# Fitting a minibinder to a phage morphogenesis protein

The target was a bacterial sequence annotated as a phage virion morphogenesis protein, possibly a single domain of it. Its site combined exposed strand edges with helices bearing greasy side chains and arginines.

Target sequence: MEISLKINDQDTQNLLNRLRANAADLTPTMQAIGAFYERRVRENFKAQSAPDGTPWAPLSEVTLHLGLARNKGWKKNGYLSAKGKRYLSGKRILWEHGDLEGSVHSQASRTSVSIGTGGHIPYAAIHQLGGKAGRGRKVTIPARPYLALNRGTEMDLAERDRTMVIELIRERLLDL

The starting binder, 63 residues long: MKENPPPKAKFFSPGHLKIFLDEEPMEVLDQILNEAEKNGSSPEEIEEKIDEFLESLKKSSDE

The predicted pose of the binder on its target:
């Protein structure tokens, strides 16, 4: 009759010790997830697409015309000025200064990581979720998700991002 | 209840995405390691249990 024999050779004990140490403080794991996800958010802005690759809604014709008028975008002959061409190129990224993309950062703790834009960008949520804006005239802003997919009033990771987050957890737990 | 709830990673808004593991998944992981040591599990068996734990995180997100 086999009595359960505990085999704790050096390789097994080393693995258990590493796993226990990593599980006791997941801050390095959460930092790795944060760094990955910051890059993914910046990639989404560059591609002008949601995390699942779905292209963002284009700017409305009204929005483009108002922006061109405000920024001296038209020549007297009716063609775009150099300022108009620059405005259209920059405005297709959604952000007037690119500060939203540049402000993406993460903060990691022992069991969590938070990824977002700086708190000085008050309309970041409306672009993620969509909704109505403007005071005198209601303007409908389409959702242009950059952090996660919208699920009604909640957000969820795109499948490819969830898979990568879990792979990062695995790699860090096992020190691969 | 009949079985432990699966470990979870979840998100919340507004304006920020948060990825986290609750205490329950961390307790499950601890339990896996303790049982592996008690049972004399091989390194391959331990990695398999870790992979099963990680797969359970995927399934719970399917809710």
């Amino acid at each position: 009759m086999e009595i359960s024999l505990k085999i704790n050779d050096q390789d097994t004990q080393n693995l258990l010790n590493r796993l226990r140490a990593n599980a006791a403080d997941l801050t390095p794991t959460m930092q790795a997830i944060g760094a990955f996800y910051e890059r993914r958010v910046r990639e989404n802005f560059k591609a002008q697409s949601a995390p699942d690759g779905t292209p963002w809604a284009p700017l409305s014709e009204v929005t483009l015309h108002l922006g061109l008028a405000r920024n001296k975008g038209w020549k007297k002959n009716g063609y775009l000025s150099a300022k108009g061409k620059r405005y259209l190129s920059g405005k297709r990224i959604l952000w007037e200064h690119g500060d939203l993309e540049g402000s993406v950062h993460s903060q990691a703790s022992r069991t969590s990581v938070s990824i977002g834009t700086g708190g000085h960008i008050p309309y970041a949520a409306i672009h993620q979720l969509g909704g109505k804006a403007g005071r005198g005239r209601k303007v409908t802003i389409p959702a242009r998700p950059y952090l996660a997919l919208n699920r009604g009033t909640e957000m969820d990771l795109a499948e490819r991002d969830r898979t990568m987050v879990i792979e990062l957890i695995r790699e860090r737990l096992l020190d691969l | 209840m009949k079985e432990n709830p699966p470990p979870k990673a979840k998100f919340f808004s507004p304006g920020h995405l948060k990825i986290f593991l609750d205490e329950e998944p961390m307790e499950v992981l601890d339990q896996i390691l303790n049982e592996a040591e008690k049972n004399g599990s091989s390194p391959e068996e331990i990695e398999e249990k870790i992979d099963e734990f990680l797969e359970s995180l995927k399934k719970s997100s399917d809710e």

The binder's second strand paired with the target's backbone at Val113 and Ile115. Its first helix lay against target Leu16, Leu19 and Arg20, and its second reached Ile166 and Arg170.

All structures and outcomes here came from computation, not from an assay. Each round edited the best binder so far, called the template, and was compared with it.

## Round 1

With Asp51Glu/Lys58Met in place, the target was predicted to be engaged about as well as by the template. Both positions lay on the binder's second helix. Glu51 kept the salt bridge to target Arg170, and Met58 rested on target Ile166 as lysine had. A retained charge and a similar hydrocarbon stem probably explained the tie. The starting design remained the template.

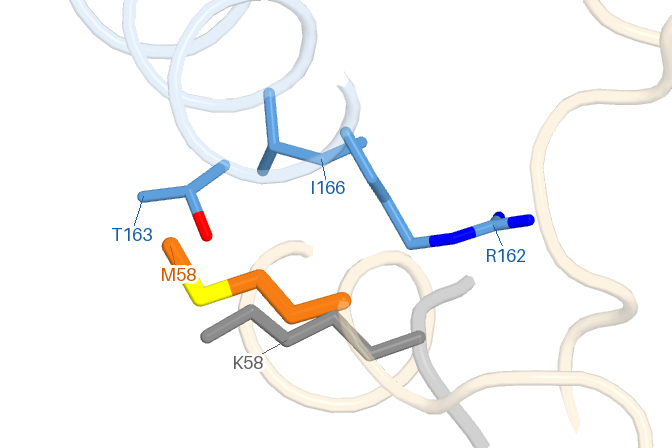
Lys58Met beside target Arg162, Thr163 and Ile166, with the old side chain gray, the new one orange and target residues blue. The close-ups each come from a single predicted structure, whose polar contacts are dashed; the text follows the consensus of the predictions, so the two can differ.

## Round 2

The model suggested that Gly15Ser/Glu37Leu/Ile50Val left affinity lower than before. On the first helix, Leu37 still touched target Leu16 but could not replace glutamate's salt bridge to Arg20, a plausible cost. Ser15, on the second strand, gained a backbone hydrogen bond with target Thr117, while the smaller Val50, on the second helix, stayed against target Leu19. The edits were dropped.

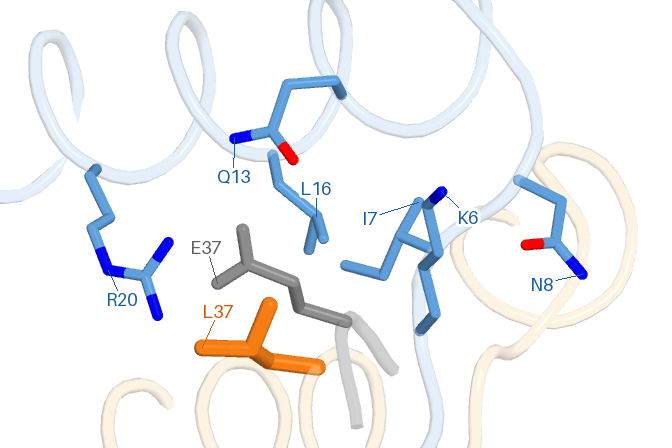
Glu37Leu near target Asn8, Gln13, Leu16 and Arg20.

## Round 3

The Ile19Leu/Ile50Val variant was set against the template, and its predicted binding was inferior. Leu19 preserved the second strand's backbone bond to target Val113, but its side chain traded Tyr37 and Val165 for Val113 and Leu157. Val50 again met target Leu19. Either the altered branching or the smaller valine might have loosened the fit, and neither was kept.

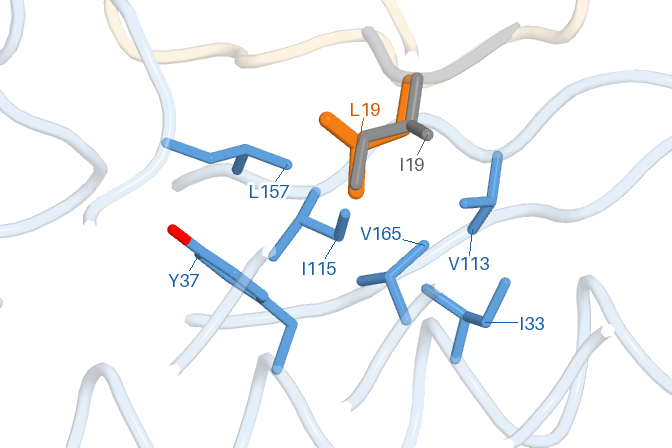
Ile19Leu among target Tyr37, Val113, Ile115, Leu157 and Val165.

## Round 4

The predicted affinity conferred by Phe11Tyr/His16Tyr/Glu37Asn roughly equaled the template's. On the first strand, Tyr11 settled against target Ala125, Leu129 and Met155, where phenylalanine had only grazed Met155. Tyr16, on the second strand, added a hydrogen bond to target His105. Asn37 lost the bridge to target Arg20 but hydrogen-bonded to Asn8 and Gln13. Gains and losses may have canceled, and the template stood.

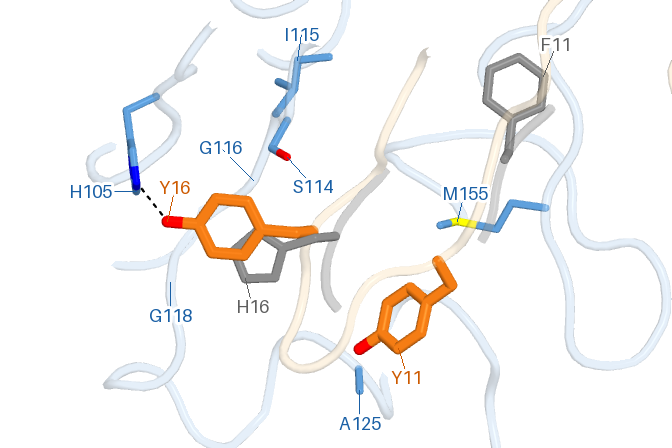
His16Tyr and Phe11Tyr with target His105, Ser114, Gly116, Ala125 and Met155.

## Round 5

The binder received Gly40Glu/Leu57Ala, and the predicted outcome for binding was a decline. Leu57 had leaned on target Ile166 from the second helix, and alanine hardly reached it. In the loop between the helices, Gly40 had brushed target Lys6 and Ile7, whereas glutamate found no lasting partner. Lost hydrophobic cover or reduced loop flexibility could have been responsible. Both edits were discarded.

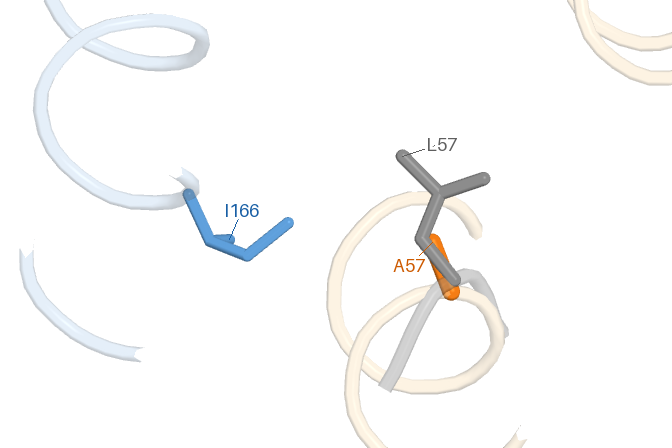
Leu57Ala opposite target Ile166.

## Round 6

Pro14Asp/Asp62Ser left the design a stronger predicted binder. Neither original loop residue had held a steady contact. Asp14 now formed a backbone hydrogen bond with target Gly119, perhaps helped by the removal of proline, which lacks an amide hydrogen and restricts the chain. Ser62 merely skimmed target Arg162. Elsewhere, binder Leu17 moved from target Tyr37 to Leu147 and Met155. The pair shared the credit and became the new template.

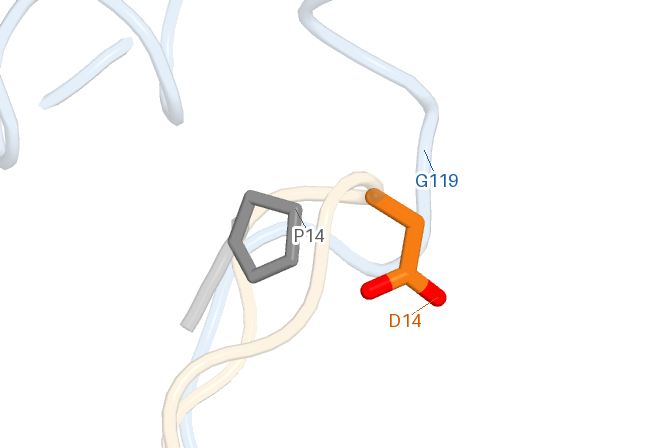
Pro14Asp near target Gly119, with the old binder laid onto the new pose.

## Round 7

With Ala9Ile/Asn34Asp/Pro43Val in place, modelled engagement of the target was about as good as the template's. Asp34, on the first helix, turned a hydrogen bond with target Arg20 into a salt bridge. Val43, on the second, added target Leu15 to its contact with Thr12. However, Ile9 on the first strand left target Met155 and Leu157, and binder Asp14 lost its bond to Gly119. The effects may have offset each other, and nothing was carried forward.

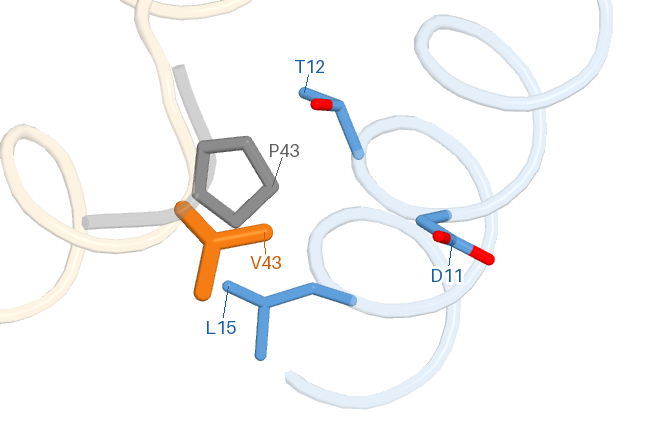
Pro43Val beside target Asp11, Thr12 and Leu15.

## Round 8

The model suggested that Leu29Ile/Lys38Thr/Glu63Val left affinity higher than before. Local contacts did not explain this. On the first helix, Ile29 only brushed target Leu173, which leucine had pressed against, and positions 38 and 63 had no stable target partner before or after. Farther away, binder Asn4 gained hydrogen bonds to target Arg151, Asp156 and the backbone of Met155, so the benefit may have been indirect. All three edits entered the template.

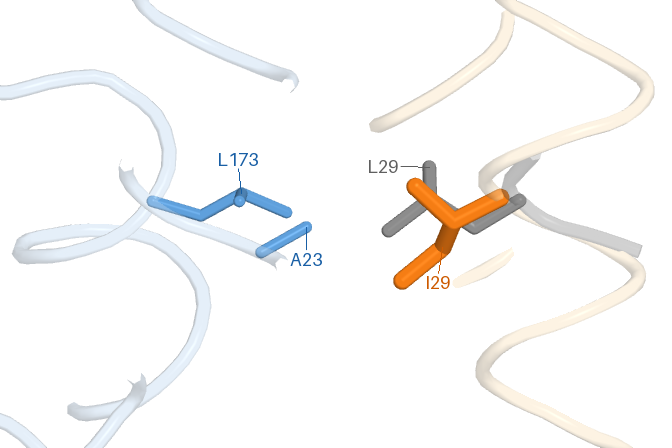
Leu29Ile near target Ala23 and Leu173.

## Round 9

When the Lys10Arg/Asn34Glu variant was compared with the template, its computed binding proved inferior. Arg10, on the first strand, stayed as marginal to target Met155 as lysine had been. Glu34 lost asparagine's hydrogen bond to target Arg20. Since aspartate had reached that arginine in round 7, side-chain length may have mattered more here than charge. The template was retained.

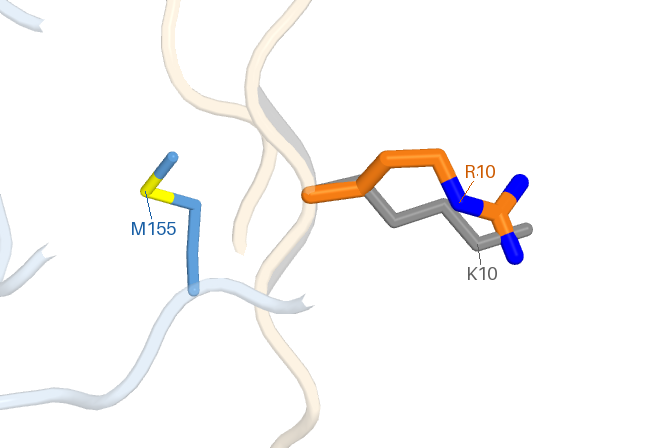
Lys10Arg next to target Met155.

## Round 10

The predicted affinity conferred by Asp51Glu/Ser60Phe trailed the template's. Glu51 maintained the salt bridge to target Arg170 and touched Leu174, while Phe60, in the C-terminal loop, found no more of a partner than serine had. These contacts offered little explanation, though binder Asn4 did lose its hydrogen bonds to the target. Neither edit was adopted.

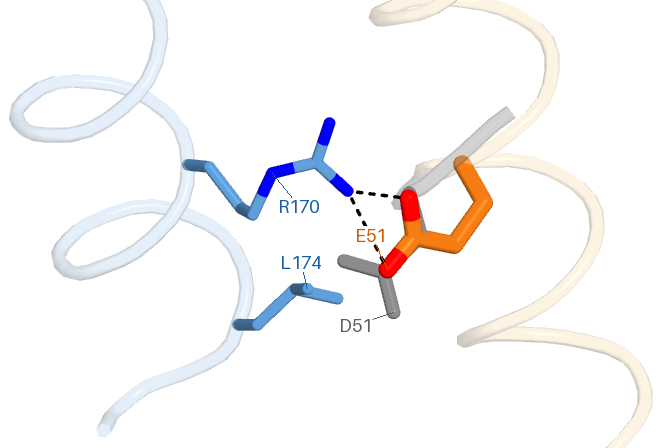
Asp51Glu with target Arg170 and Leu174.

## Round 11

Glu37Leu/Ser42Leu/Lys58Asn was introduced, and the modelled outcome was a decline in binding. In this template, Glu37 bonded to target Asn8, Gln13 and Arg20, but leucine kept only the contact with Leu16. Asn58 exchanged lysine's salt bridge to target Glu167 for a hydrogen bond to Arg162. Loop residue 42 lost its faint touch on target Thr12. Removing charge pairs from both helices was a likely cost, and the variant was set aside.

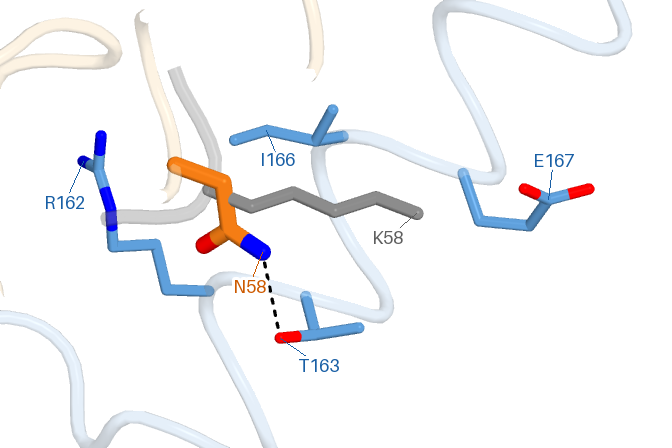
Lys58Asn among target Arg162, Thr163, Ile166 and Glu167.

## Round 12

Pro7Lys/Phe11Trp left the design a far weaker predicted binder. In the N-terminal loop, Pro7 had nestled against target Val165 and Ile166, with a backbone bond to Arg162, and lysine kept none of this. Phe11 had by now filled a pocket of target Ala125, Gln128, Leu129, Leu147 and Met155. Tryptophan, possibly too bulky, just grazed Met155. With binder Asn4's bonds gone too, this segment seemed to have come loose. The template stayed.

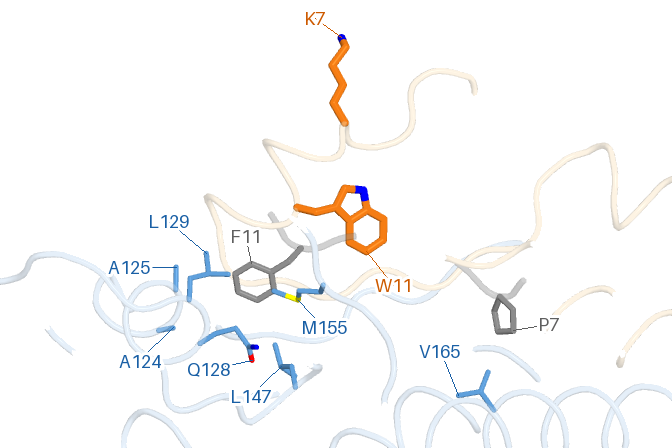
Phe11Trp and Pro7Lys with target Ala125, Gln128, Leu129, Leu147, Met155 and Val165.

## Round 13

With Glu37Lys/Leu57Tyr in place, the target was predicted to be engaged less well than by the template. Lys37 kept its contact with target Leu16 but lost glutamate's polar links, and it put a positive charge near Arg20. Tyr57 scarcely met target Ile166, suggesting that a large ring was a poor substitute for leucine's shape. Both edits were left behind.

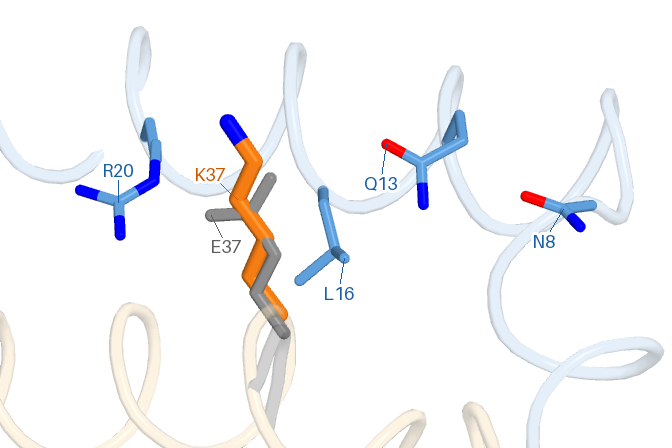
Glu37Lys facing target Asn8, Gln13, Leu16 and Arg20.

## Round 14

The model suggested that Ala9Ile/His16Asn/Pro43Val left affinity much lower than before. Ala9 had paired with the backbone of target Met155 and touched Leu157, whereas Ile9 made no lasting contact, and binder Asn4 detached as well. Asn16 bonded to the backbone of target Thr117 and Gly118, where histidine had sat loosely. Val43 shifted from target Thr12 to Leu15. Ile9 and Val43 had been tolerated in round 7, so the loss might have reflected Asn16, the combination or the newer template, which was kept.

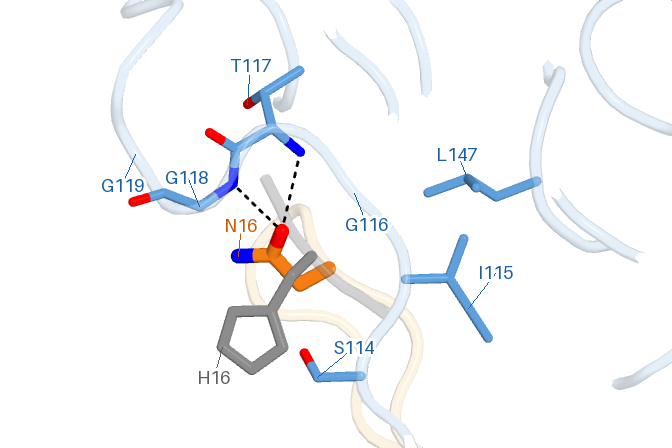
His16Asn along target Ser114, Ile115, Gly116, Thr117 and Gly118.

## Round 15

Set against the template, the Ala9Ile/Phe11Leu/His16Asn variant showed inferior predicted binding. Ile9 lay against target Met155, Asp156 and Leu157 but lacked alanine's backbone bond. Leu11 reached only target Leu129 and Met155, apparently underfilling the pocket. Asn16 again bonded to the target's backbone, and also to Ser114, yet those extra bonds did not rescue the variant. It was dropped.

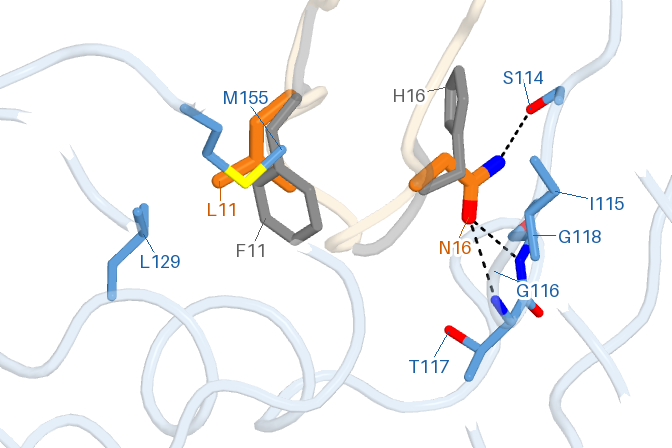
Phe11Leu and His16Asn with target Ser114, Thr117, Gly118, Leu129 and Met155.

## Round 16

The computed affinity conferred by Ala9Ile/Ala36Ser/Ser60Phe about matched the template's. Ile9 again touched target Met155 without the backbone bond, and binder Asn4's bonds disappeared. Position 36, on the first helix, remained peripheral to target Leu16. Unlike in round 10, Phe60 settled onto target Leu157, Arg162, Val165 and Ile166, and this hydrophobic contact may have made up for the losses. The template did not change.

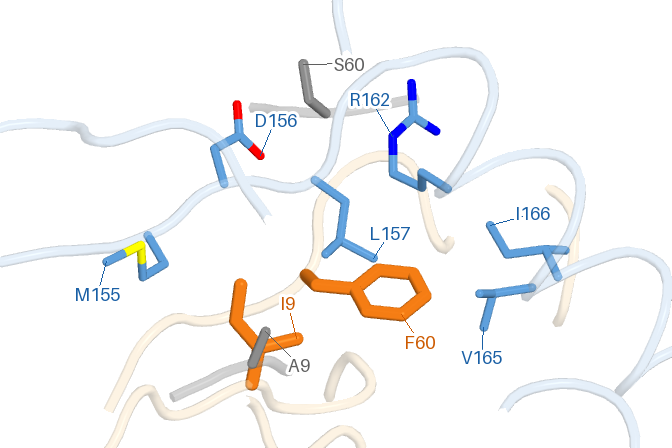
Ala9Ile and Ser60Phe near target Met155, Leu157, Arg162, Val165 and Ile166.

## Round 17

The binder was given Phe20Met/Leu33Ile, and the predicted result was a decline in binding. Met20, on the second strand, still lay on target Ser112, and Ile33, on the first helix, still met target Leu16, Leu19 and Arg20. Unchanged partners left the cause unclear, although binder Asn4's bonds were lost and isoleucine generally suits helices less well than leucine. The edits were not retained.

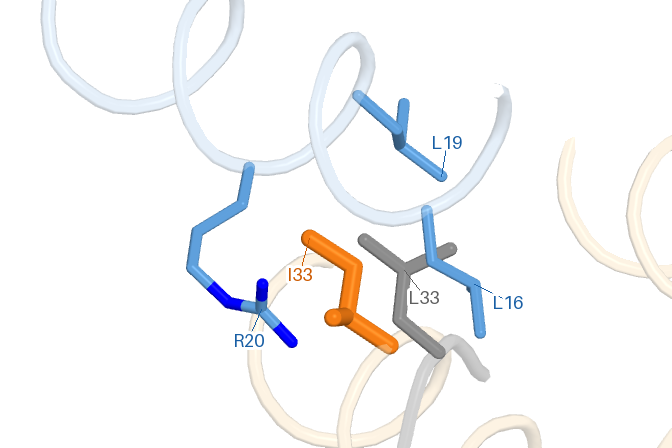
Leu33Ile against target Leu16, Leu19 and Arg20.

## Round 18

Ile19Pro/Phe20Met left the design a much weaker binder in the prediction. Ile19 had touched target Tyr37 and Leu157 and paired with the backbone of Val113. Proline, unable to donate a backbone hydrogen bond, lost that pairing. The pose shifted, and Met20 left target Ser112 to take over the contacts with Val113 and Tyr37, suggesting that the strand had slipped out of register. The variant was discarded.

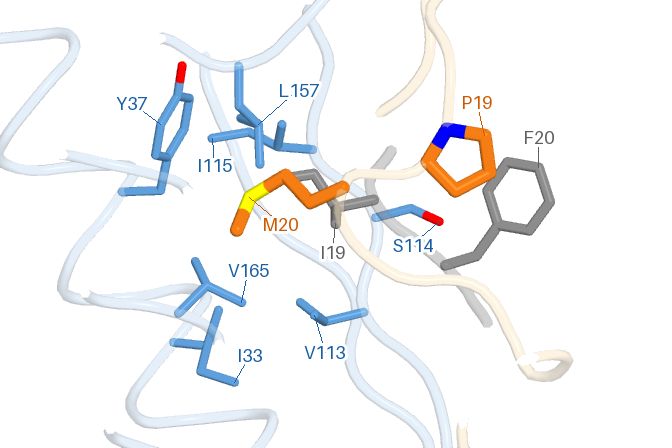
Phe20Met and Ile19Pro near target Tyr37, Val113, Ser114 and Ile115, with the old binder laid onto the new pose.

## What the target wanted

The best design came from round 8 and carried Pro14Asp/Leu29Ile/Lys38Thr/Asp62Ser/Glu63Val. Its predicted binding was far better than the starting design's, and its interface was modelled with confidence.

Final sequence: MKENPPPKAKFFSDGHLKIFLDEEPMEVIDQILNEAETNGSSPEEIEEKIDEFLESLKKSSSV

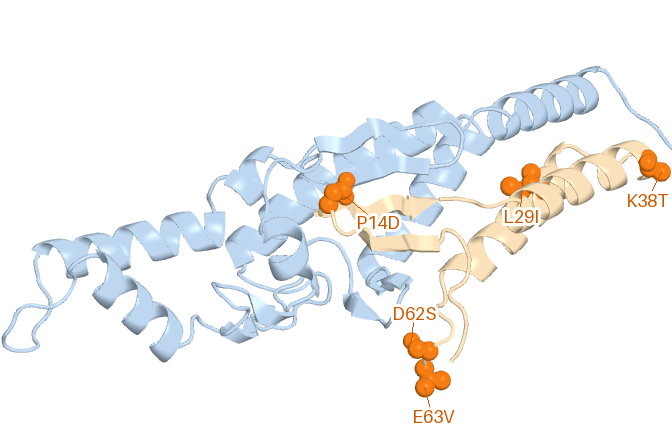
The final complex, with the target pale blue, the binder pale orange and side chains that differ from the start shown as orange spheres.

Because edits always came in groups, preferences at single positions remained inferences. The predictions favored intact strand pairing, with binder Leu17, Ile19 and Leu21 bonded to the backbone of target Ile115, Val113 and Thr111. They also favored a seated N-terminal segment: polar Asn4 near target Arg151 and Asp156, compact Pro7 on Val165 and Ile166, small Ala9 beside Met155, and a phenylalanine-sized ring at position 11 in the pocket by Leu129 and Leu147.

On the binder's helices, the predictions favored aliphatic side chains at 33, 46 and 57, covering target Leu15, Leu16, Leu19 and Ile166. Polar partners completed the fit: a short one at 34 and glutamate at 37 for target Arg20, an acid at 51 for Arg170, and lysine at 58 for Glu167, although asparagine at 37 and methionine at 58 were tolerated in the starting design.

The choices to avoid, judging by the variants predicted to bind less well, included proline at 19, lysine at 7, tryptophan or leucine at 11, asparagine at 16, methionine at 20, leucine or lysine at 37, valine at 50, and alanine or tyrosine at 57.